Interviewer: The target is the secretion system C-terminal sorting domain-containing protein from Flavobacterium aurantiibacter.

Target sequence: MRFQAENLSTTEVFSNESVLVKKSENLLKVQSELHEITTVEIFDIQGRLIDKKRGLNAREVTFSLSNITQVLLVKVTSNTGATATKKMIW

Starting minibinder: SNAALAIRFLRLSEKLSPRTRRIVDDVFDQILRDFAAAGGSPEAEAELERRLSKLVSIVRRQVAAES

In silico complex, binder last:
């Protein structure tokens, strides 16, 4: 009788720890430790898209954003297709 | 005080939709982890106050928007 949990995850991990998001004045800097970035999408707390860059092949991506105090959701897609979402106070 | 700010956050966040609450809870937890890692100093306490004050203002605004 088989009882082994054979469904190993094949999903690539693009973890929150491999992606760093930081604020420098009005600049949002997104850095990836492990993989090149292809897309970055920035949403407000309501889920509205604030800004997006696609077609990238870079380890660092920068956005110029208004200094409105809010929570940002920063969704980063790697060249492997894996995604990570960082939440931060802007 | 930082304790008062944290209590205010918790009471306000209860009024948010489940989705929004999960988002702000993650931010709150990260603020507390960063504070714990900072090793206890007046500078760390001030940074905690700054971040909690911002978060409380954001949550208050969002509660009003969802009402």
């Amino acid at each position: 009788m088989r009882f082994q949990a054979e469904n190993l995850s094949t999903t690539e991990v693009f973890s929150n720890e491999s992606v760093l998001v930081k604020k420098s004045e009005n600049l949002l800097k997104v850095q990836s430790e492990l993989h090149e970035i292809t897309t970055v999408e920035i949403f407000d707390i309501q889920g509205r898209l604030i800004d997006k860059k696609r077609g990238l092949n870079a380890r660092e991506v920068t956005f110029s954003l208004s200094n409105i105090t809010q929570v940002l959701l920063v969704k980063v897609t790697s060249n492997t297709g894996a995604t990570a979402t960082k939440k931060m106070i802007w | 005080s930082n304790a008062a700010l944290a209590i205010r956050f918790l009471r306000l966040s209860e009024k948010l939709s489940p989705r929004t609450r999960r988002i702000v809870d993650d931010v709150f937890d990260q603020i507390l982890r960063d504070f714990a890692a900072a090793g206890g100093s007046p500078e760390a306490e001030a940074e905690l106050e700054r971040r909690l004050s911002k978060l409380v203002s954001i949550v208050r605004r969002q509660v009003a928007a969802e009402s």

All structures and binding changes here are computed predictions, not measurements.

True or false: the binder replacements D26F and L55P together would boost predicted affinity.

Designer: False; predicted affinity goes down. Binder Asp26, on helix 2, forms a salt bridge with target Lys87, and binder Leu55, on helix 3, rests against target Ile89. The variant has no reliable placement, perhaps because it loses that charge pair and proline disrupts the helix.

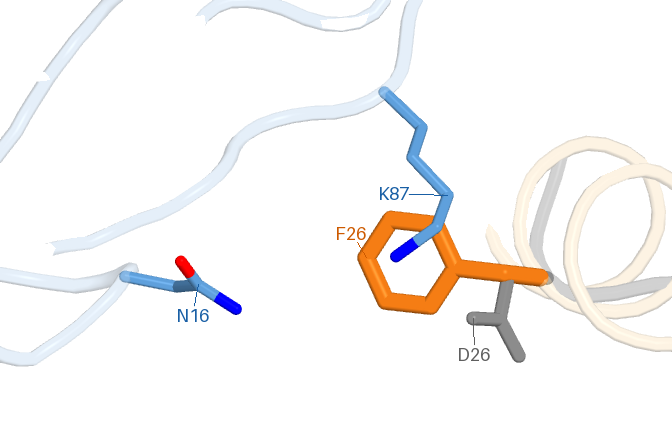
D26F near target Asn16 and Lys87, overlaid on the earlier pose, with the old side chain gray, the new orange and target residues blue. Here and below, any dashes link polar atoms that lie close in one sampled model; the text counts only contacts that most of the models share.

Interviewer: Is predicted binding enhanced by S57R with I58V?

Designer: Yes, greatly. On binder helix 3, Ser57 has no steady partner, whereas Arg57 hydrogen-bonds to Thr69 in a target loop. The smaller Val58 keeps target Thr69 and Gln70 but releases Val71. The helices may settle better, since binder Val27 gains target Met88, and binder Ile31 and Arg51 gain target Ile89. This becomes the parent sequence, the base for further replacements.

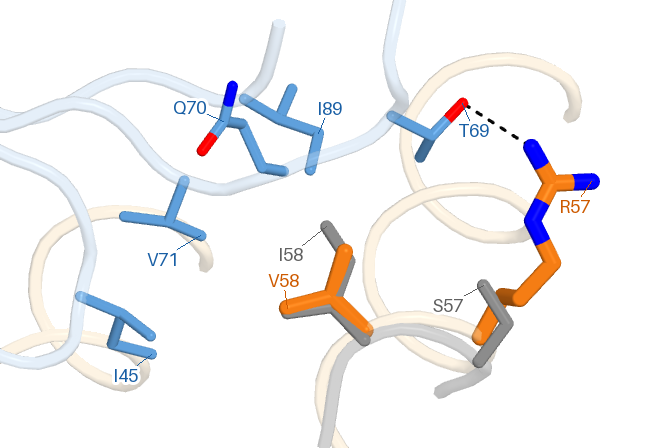
S57R and I58V near target Thr69, Gln70 and Val71.

Interviewer: Where does E49R with V63I land relative to the parent sequence?

Designer: Above it in predicted binding, so both are kept. Neither helix 3 position steadily touches the target before or after, so contacts don't explain the gain.

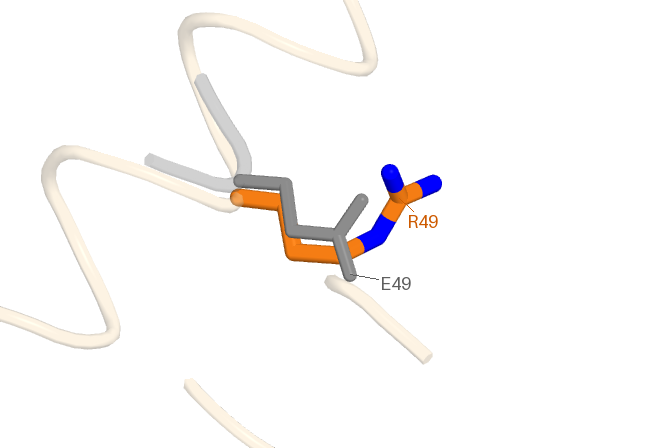
E49R, with no target residue close enough to draw.

Interviewer: Is R19Y with V58Y an improvement or a regression?

Designer: A large predicted regression. Binder Arg19 hydrogen-bonds to the backbone of target Ile45, and binder Val58 fits against target Thr69 and Gln70. The variant cannot be placed confidently; tyrosine may be too bulky at 58.

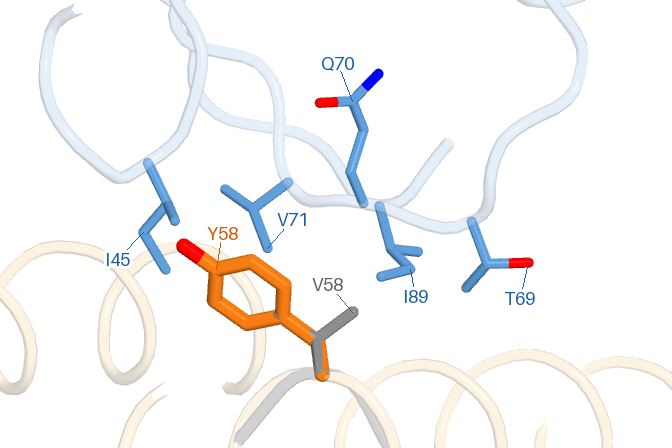
V58Y overlaid on the earlier pose, near target Thr69, Gln70 and Val71.

Interviewer: Is the variant with R57L and V58I predicted to bind more strongly?

Designer: No, more weakly. Binder Leu57 cannot make arginine's hydrogen bond to target Thr69. Binder Ile58 regains target Val71, but the added packing from binder Val27, Ile31 and Arg51 disappears, suggesting that it depends on Arg57, Val58 or both.

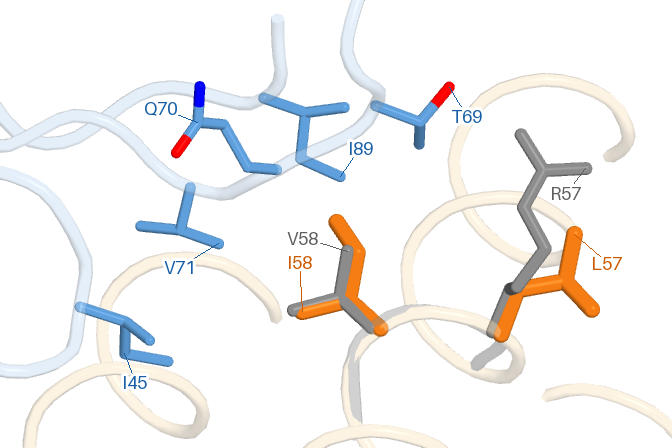
R57L and V58I near target Thr69, Gln70 and Val71.

Interviewer: Claim: V27L with R57Y binds about as well as the parent sequence. True or false?

Designer: False; predicted binding is far worse. Binder Leu27 keeps valine's partners on the target strands, while binder Tyr57 touches target Thr69 without the hydrogen bond. Binder Ile31 and Arg51 lose target Ile89, possibly because the larger leucine holds the helices away.

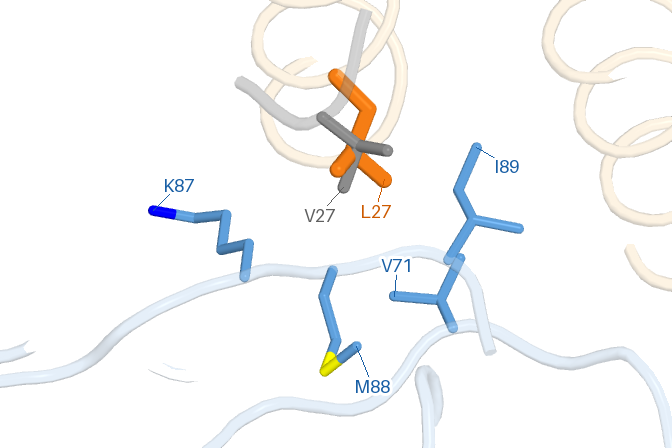
V27L near target Val71, Lys87, Met88 and Ile89.

Interviewer: True or false: A46E with R51Q would boost affinity.

Designer: True, predicted affinity rises, and both join the parent sequence. On binder helix 3, position 46 has no steady contact either way, and Gln51 lies against target Ile89 as arginine does. The contacts offer no clear reason, though less positive charge might suit a site bearing lysines.

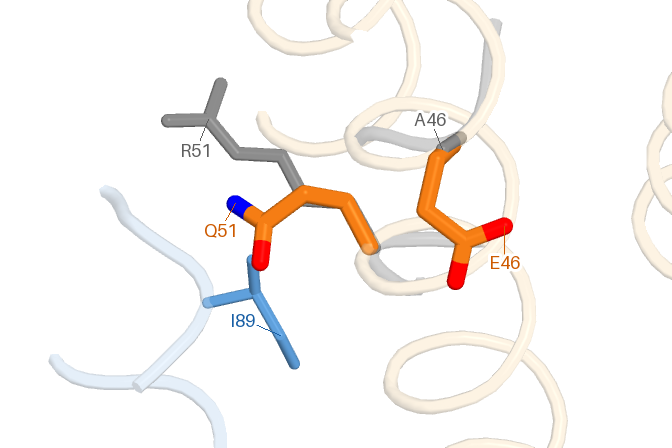
A46E and R51Q, with target Ile89.

Interviewer: Is binding enhanced by I23L with L55V?

Designer: No, it is predicted to be sharply diminished. Binder Leu23 keeps isoleucine's contacts with target Leu73 and Lys87, while binder 55 goes from grazing target Val71 and Ile89 to grazing only Ile89. Binder Gln51 and Arg57 also lose packing, so small shape changes seem to spread across the interface.

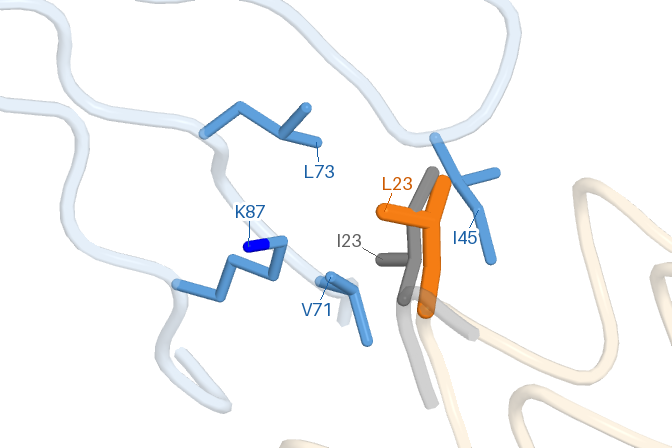
I23L near target Ile45, Val71, Leu73 and Lys87.

Interviewer: Where does D26P with Q51E land against the parent sequence?

Designer: Far below it in modelled binding. Binder Pro26 loses the salt bridge to target Lys87 and may distort helix 2, while the charged binder Glu51 only brushes the nonpolar target Ile89. Binder Ile23 gains target Ile45, but binder Val27 loses target Val71, and binder Ile31 loses target Ile89.

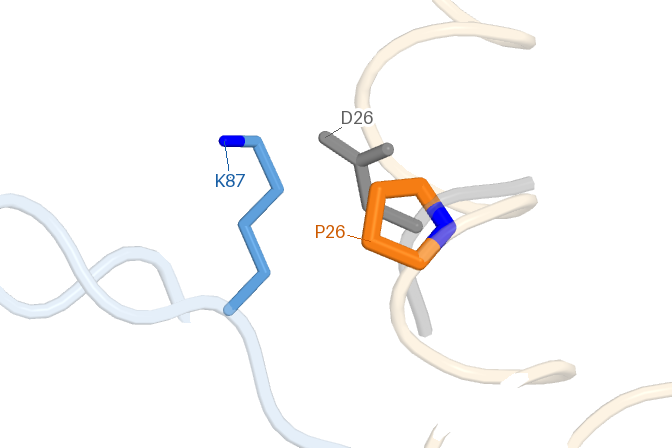
D26P beside target Lys87.

Interviewer: Is D26E with V58H an improvement or a regression?

Designer: A steep predicted regression, with no dependable pose. Glutamate keeps the charge that pairs with target Lys87, so I suspect histidine, a larger, polar ring where binder Val58 now meets target Thr69, Gln70 and Ile89. Glutamate's extra length could also matter.

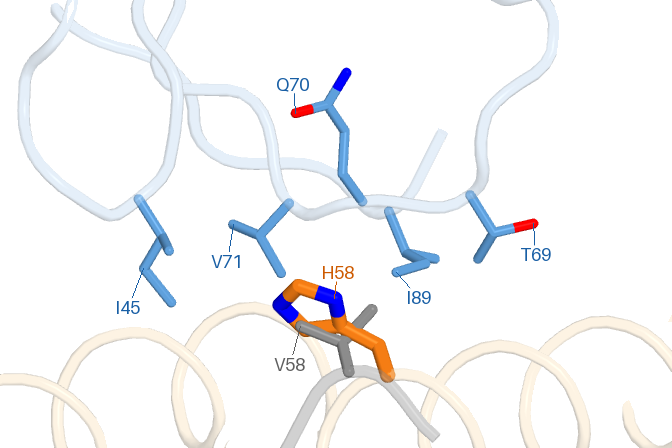
V58H near target Thr69, Gln70 and Ile89.

Interviewer: Is the variant with R57L and V58G predicted to bind more strongly?

Designer: No, much more weakly. Both binder positions lose their hold on the target loop around Thr69, and the binder sits differently. Leucine lacks arginine's hydrogen-bonding group, while glycine offers no side chain for packing and tends to loosen helices.

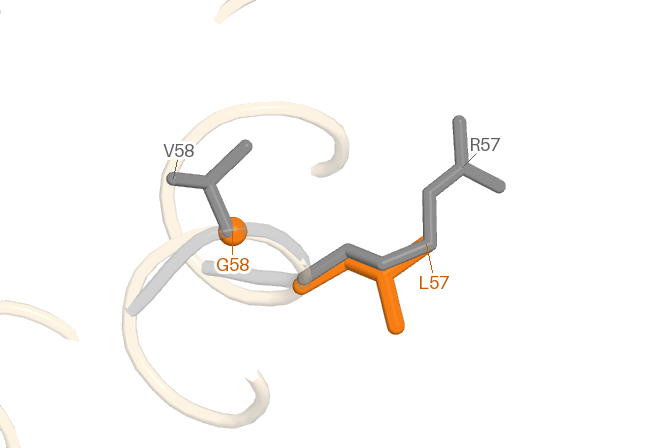
R57L and V58G, with the old binder overlaid on the new pose and no target residue close enough to draw.

Interviewer: Claim: R19K with A65F binds about as well as the parent sequence. True or false?

Designer: True, as predicted, so the parent sequence stays. Binder Lys19 loses the backbone hydrogen bond to target Ile45, while binder Phe65 leans on target Gln46, which alanine hardly reaches. The loss and gain may cancel.

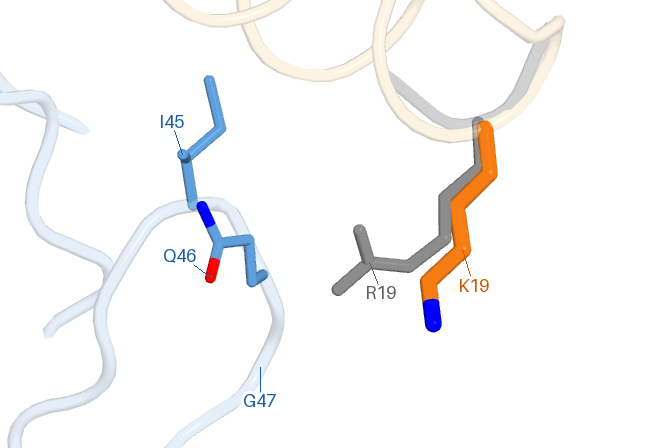
R19K near target Ile45, Gln46 and Gly47.

Interviewer: True or false: V24R with Q51L would boost affinity.

Designer: False; computed affinity falls a long way. Binder Val24 skims target Ile45, and binder Gln51 contacts target Ile89. A long, charged arginine may fit poorly beside that nonpolar Ile45, but without a trustworthy pose neither replacement can be singled out.

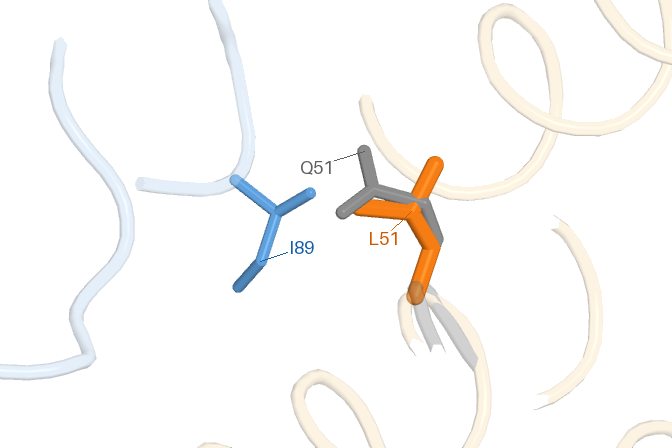
Q51L overlaid on the earlier pose, beside target Ile89.

Interviewer: Is binding enhanced by I23T with D26Q?

Designer: No, predicted binding is greatly diminished. The smaller, polar binder Thr23 only grazes target Val71, Leu73 and Lys87, whereas isoleucine packs against the latter two. Binder Gln26 trades the salt bridge with target Lys87 for a hydrogen bond, probably a weaker attraction. Binder Ile31 and Gln51 also lose target Ile89.

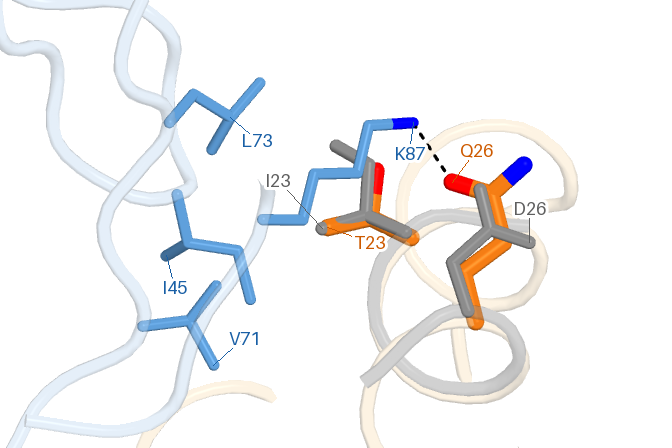
I23T and D26Q near target Val71, Leu73 and Lys87.

Interviewer: Where does V27N with K54R land against the parent sequence?

Designer: Far below it in predicted binding, with no convincing placement. Binder Val27 touches target Val71, Lys87, Met88 and Ile89, a largely nonpolar patch that probably suits asparagine poorly. Binder Lys54 hydrogen-bonds to the backbone of target Trp90, which arginine's broader tip might disturb.

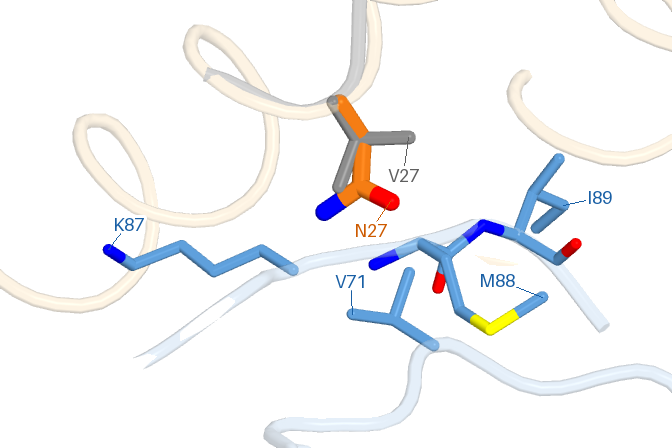
V27N overlaid on the earlier pose, near target Val71, Lys87, Met88 and Ile89.

Interviewer: Is K54R with L55Y an improvement or a regression?

Designer: A major predicted regression, and the pose is uncertain. Binder Leu55 lightly touches target Val71 and Ile89, where tyrosine may not fit. Arginine at binder 54 retains a positive charge near target Lys23, but its own effect is not isolated.

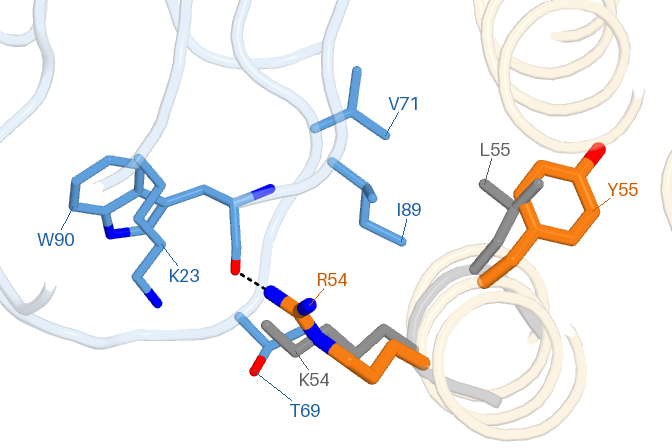
K54R and L55Y near target Lys23, Val71, Ile89 and Trp90.

Interviewer: Is the variant with T20F and K54V predicted to bind more strongly?

Designer: No, far more weakly, with no reliable pose. Binder Thr20 sits against target Ile45, which phenylalanine may crowd. Valine removes the like charge near target Lys23, but probably lacks the reach of binder Lys54 across target Thr69, Ile89 and Trp90.

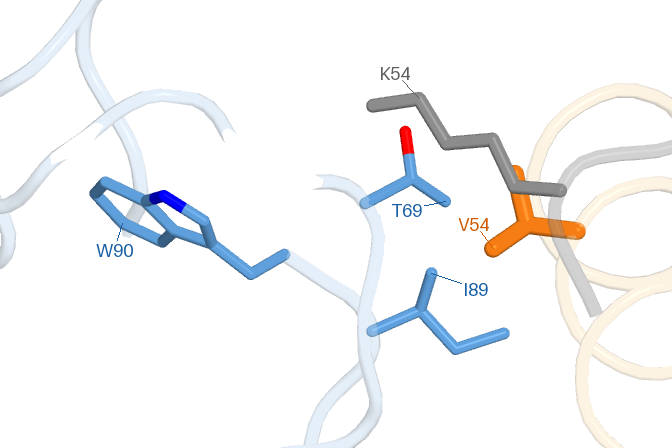
K54V near target Thr69, Ile89 and Trp90.

Interviewer: Claim: V58Q with Q62W binds about as well as the parent sequence. True or false?

Designer: False; expected binding is much worse. Binder Gln58 loses valine's packing, binder Trp62 loses glutamine's faint contact with target Ile45 and Gln46, and the pose changes. Polarity at 58 or bulk at 62 could be responsible.

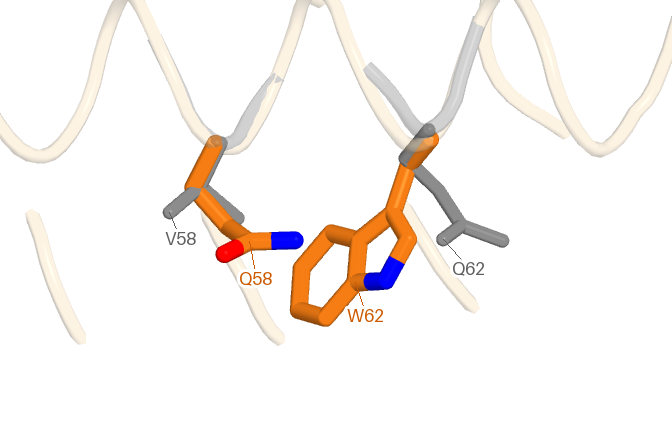
V58Q and Q62W, with the old binder overlaid on the new pose and no target residue close enough to draw.

Interviewer: Which design comes out best?

Designer: The one carrying A46E, E49R, R51Q, S57R, I58V and V63I, with a confidently modelled interface and far better predicted binding than the start: SNAALAIRFLRLSEKLSPRTRRIVDDVFDQILRDFAAAGGSPEAEEELRRQLSKLVRVVRRQIAAES

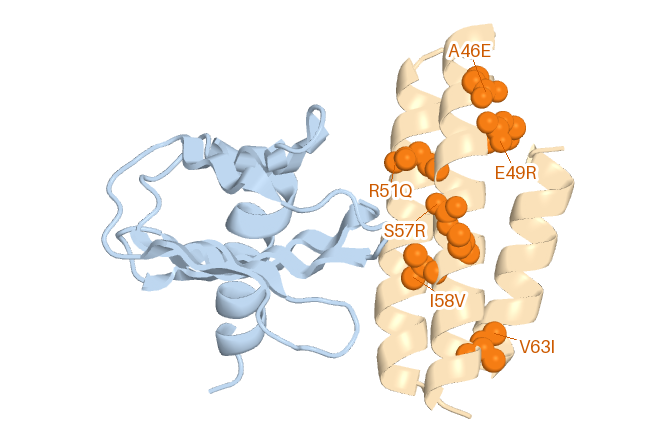
The final complex, with the target pale blue, the binder pale orange and side chains that differ from the start as orange spheres.

Interviewer: What does this target want from a binder?

Designer: The predictions favor compact nonpolar side chains, binder Ile23, Val27, Ile31 and Val58, over the target surface around Val71, Leu73 and Ile89. Binder Thr20 and Gln51 add packing on target Ile45 and Ile89 respectively.

Around that patch, they favor binder Asp26 pairing with target Lys87, and long hydrogen-bond donors: binder Arg57 and Arg61 to target Thr69, binder Lys54 to target Trp90, and binder Arg19, which may be replaceable, to target Ile45.

They disfavor variants with proline in the binder helices, polar residues at 23 or 27, glycine or large side chains at 58, or extra bulk at 20, 24 or 55. Because the replacements come in pairs, each single-position preference remains an inference.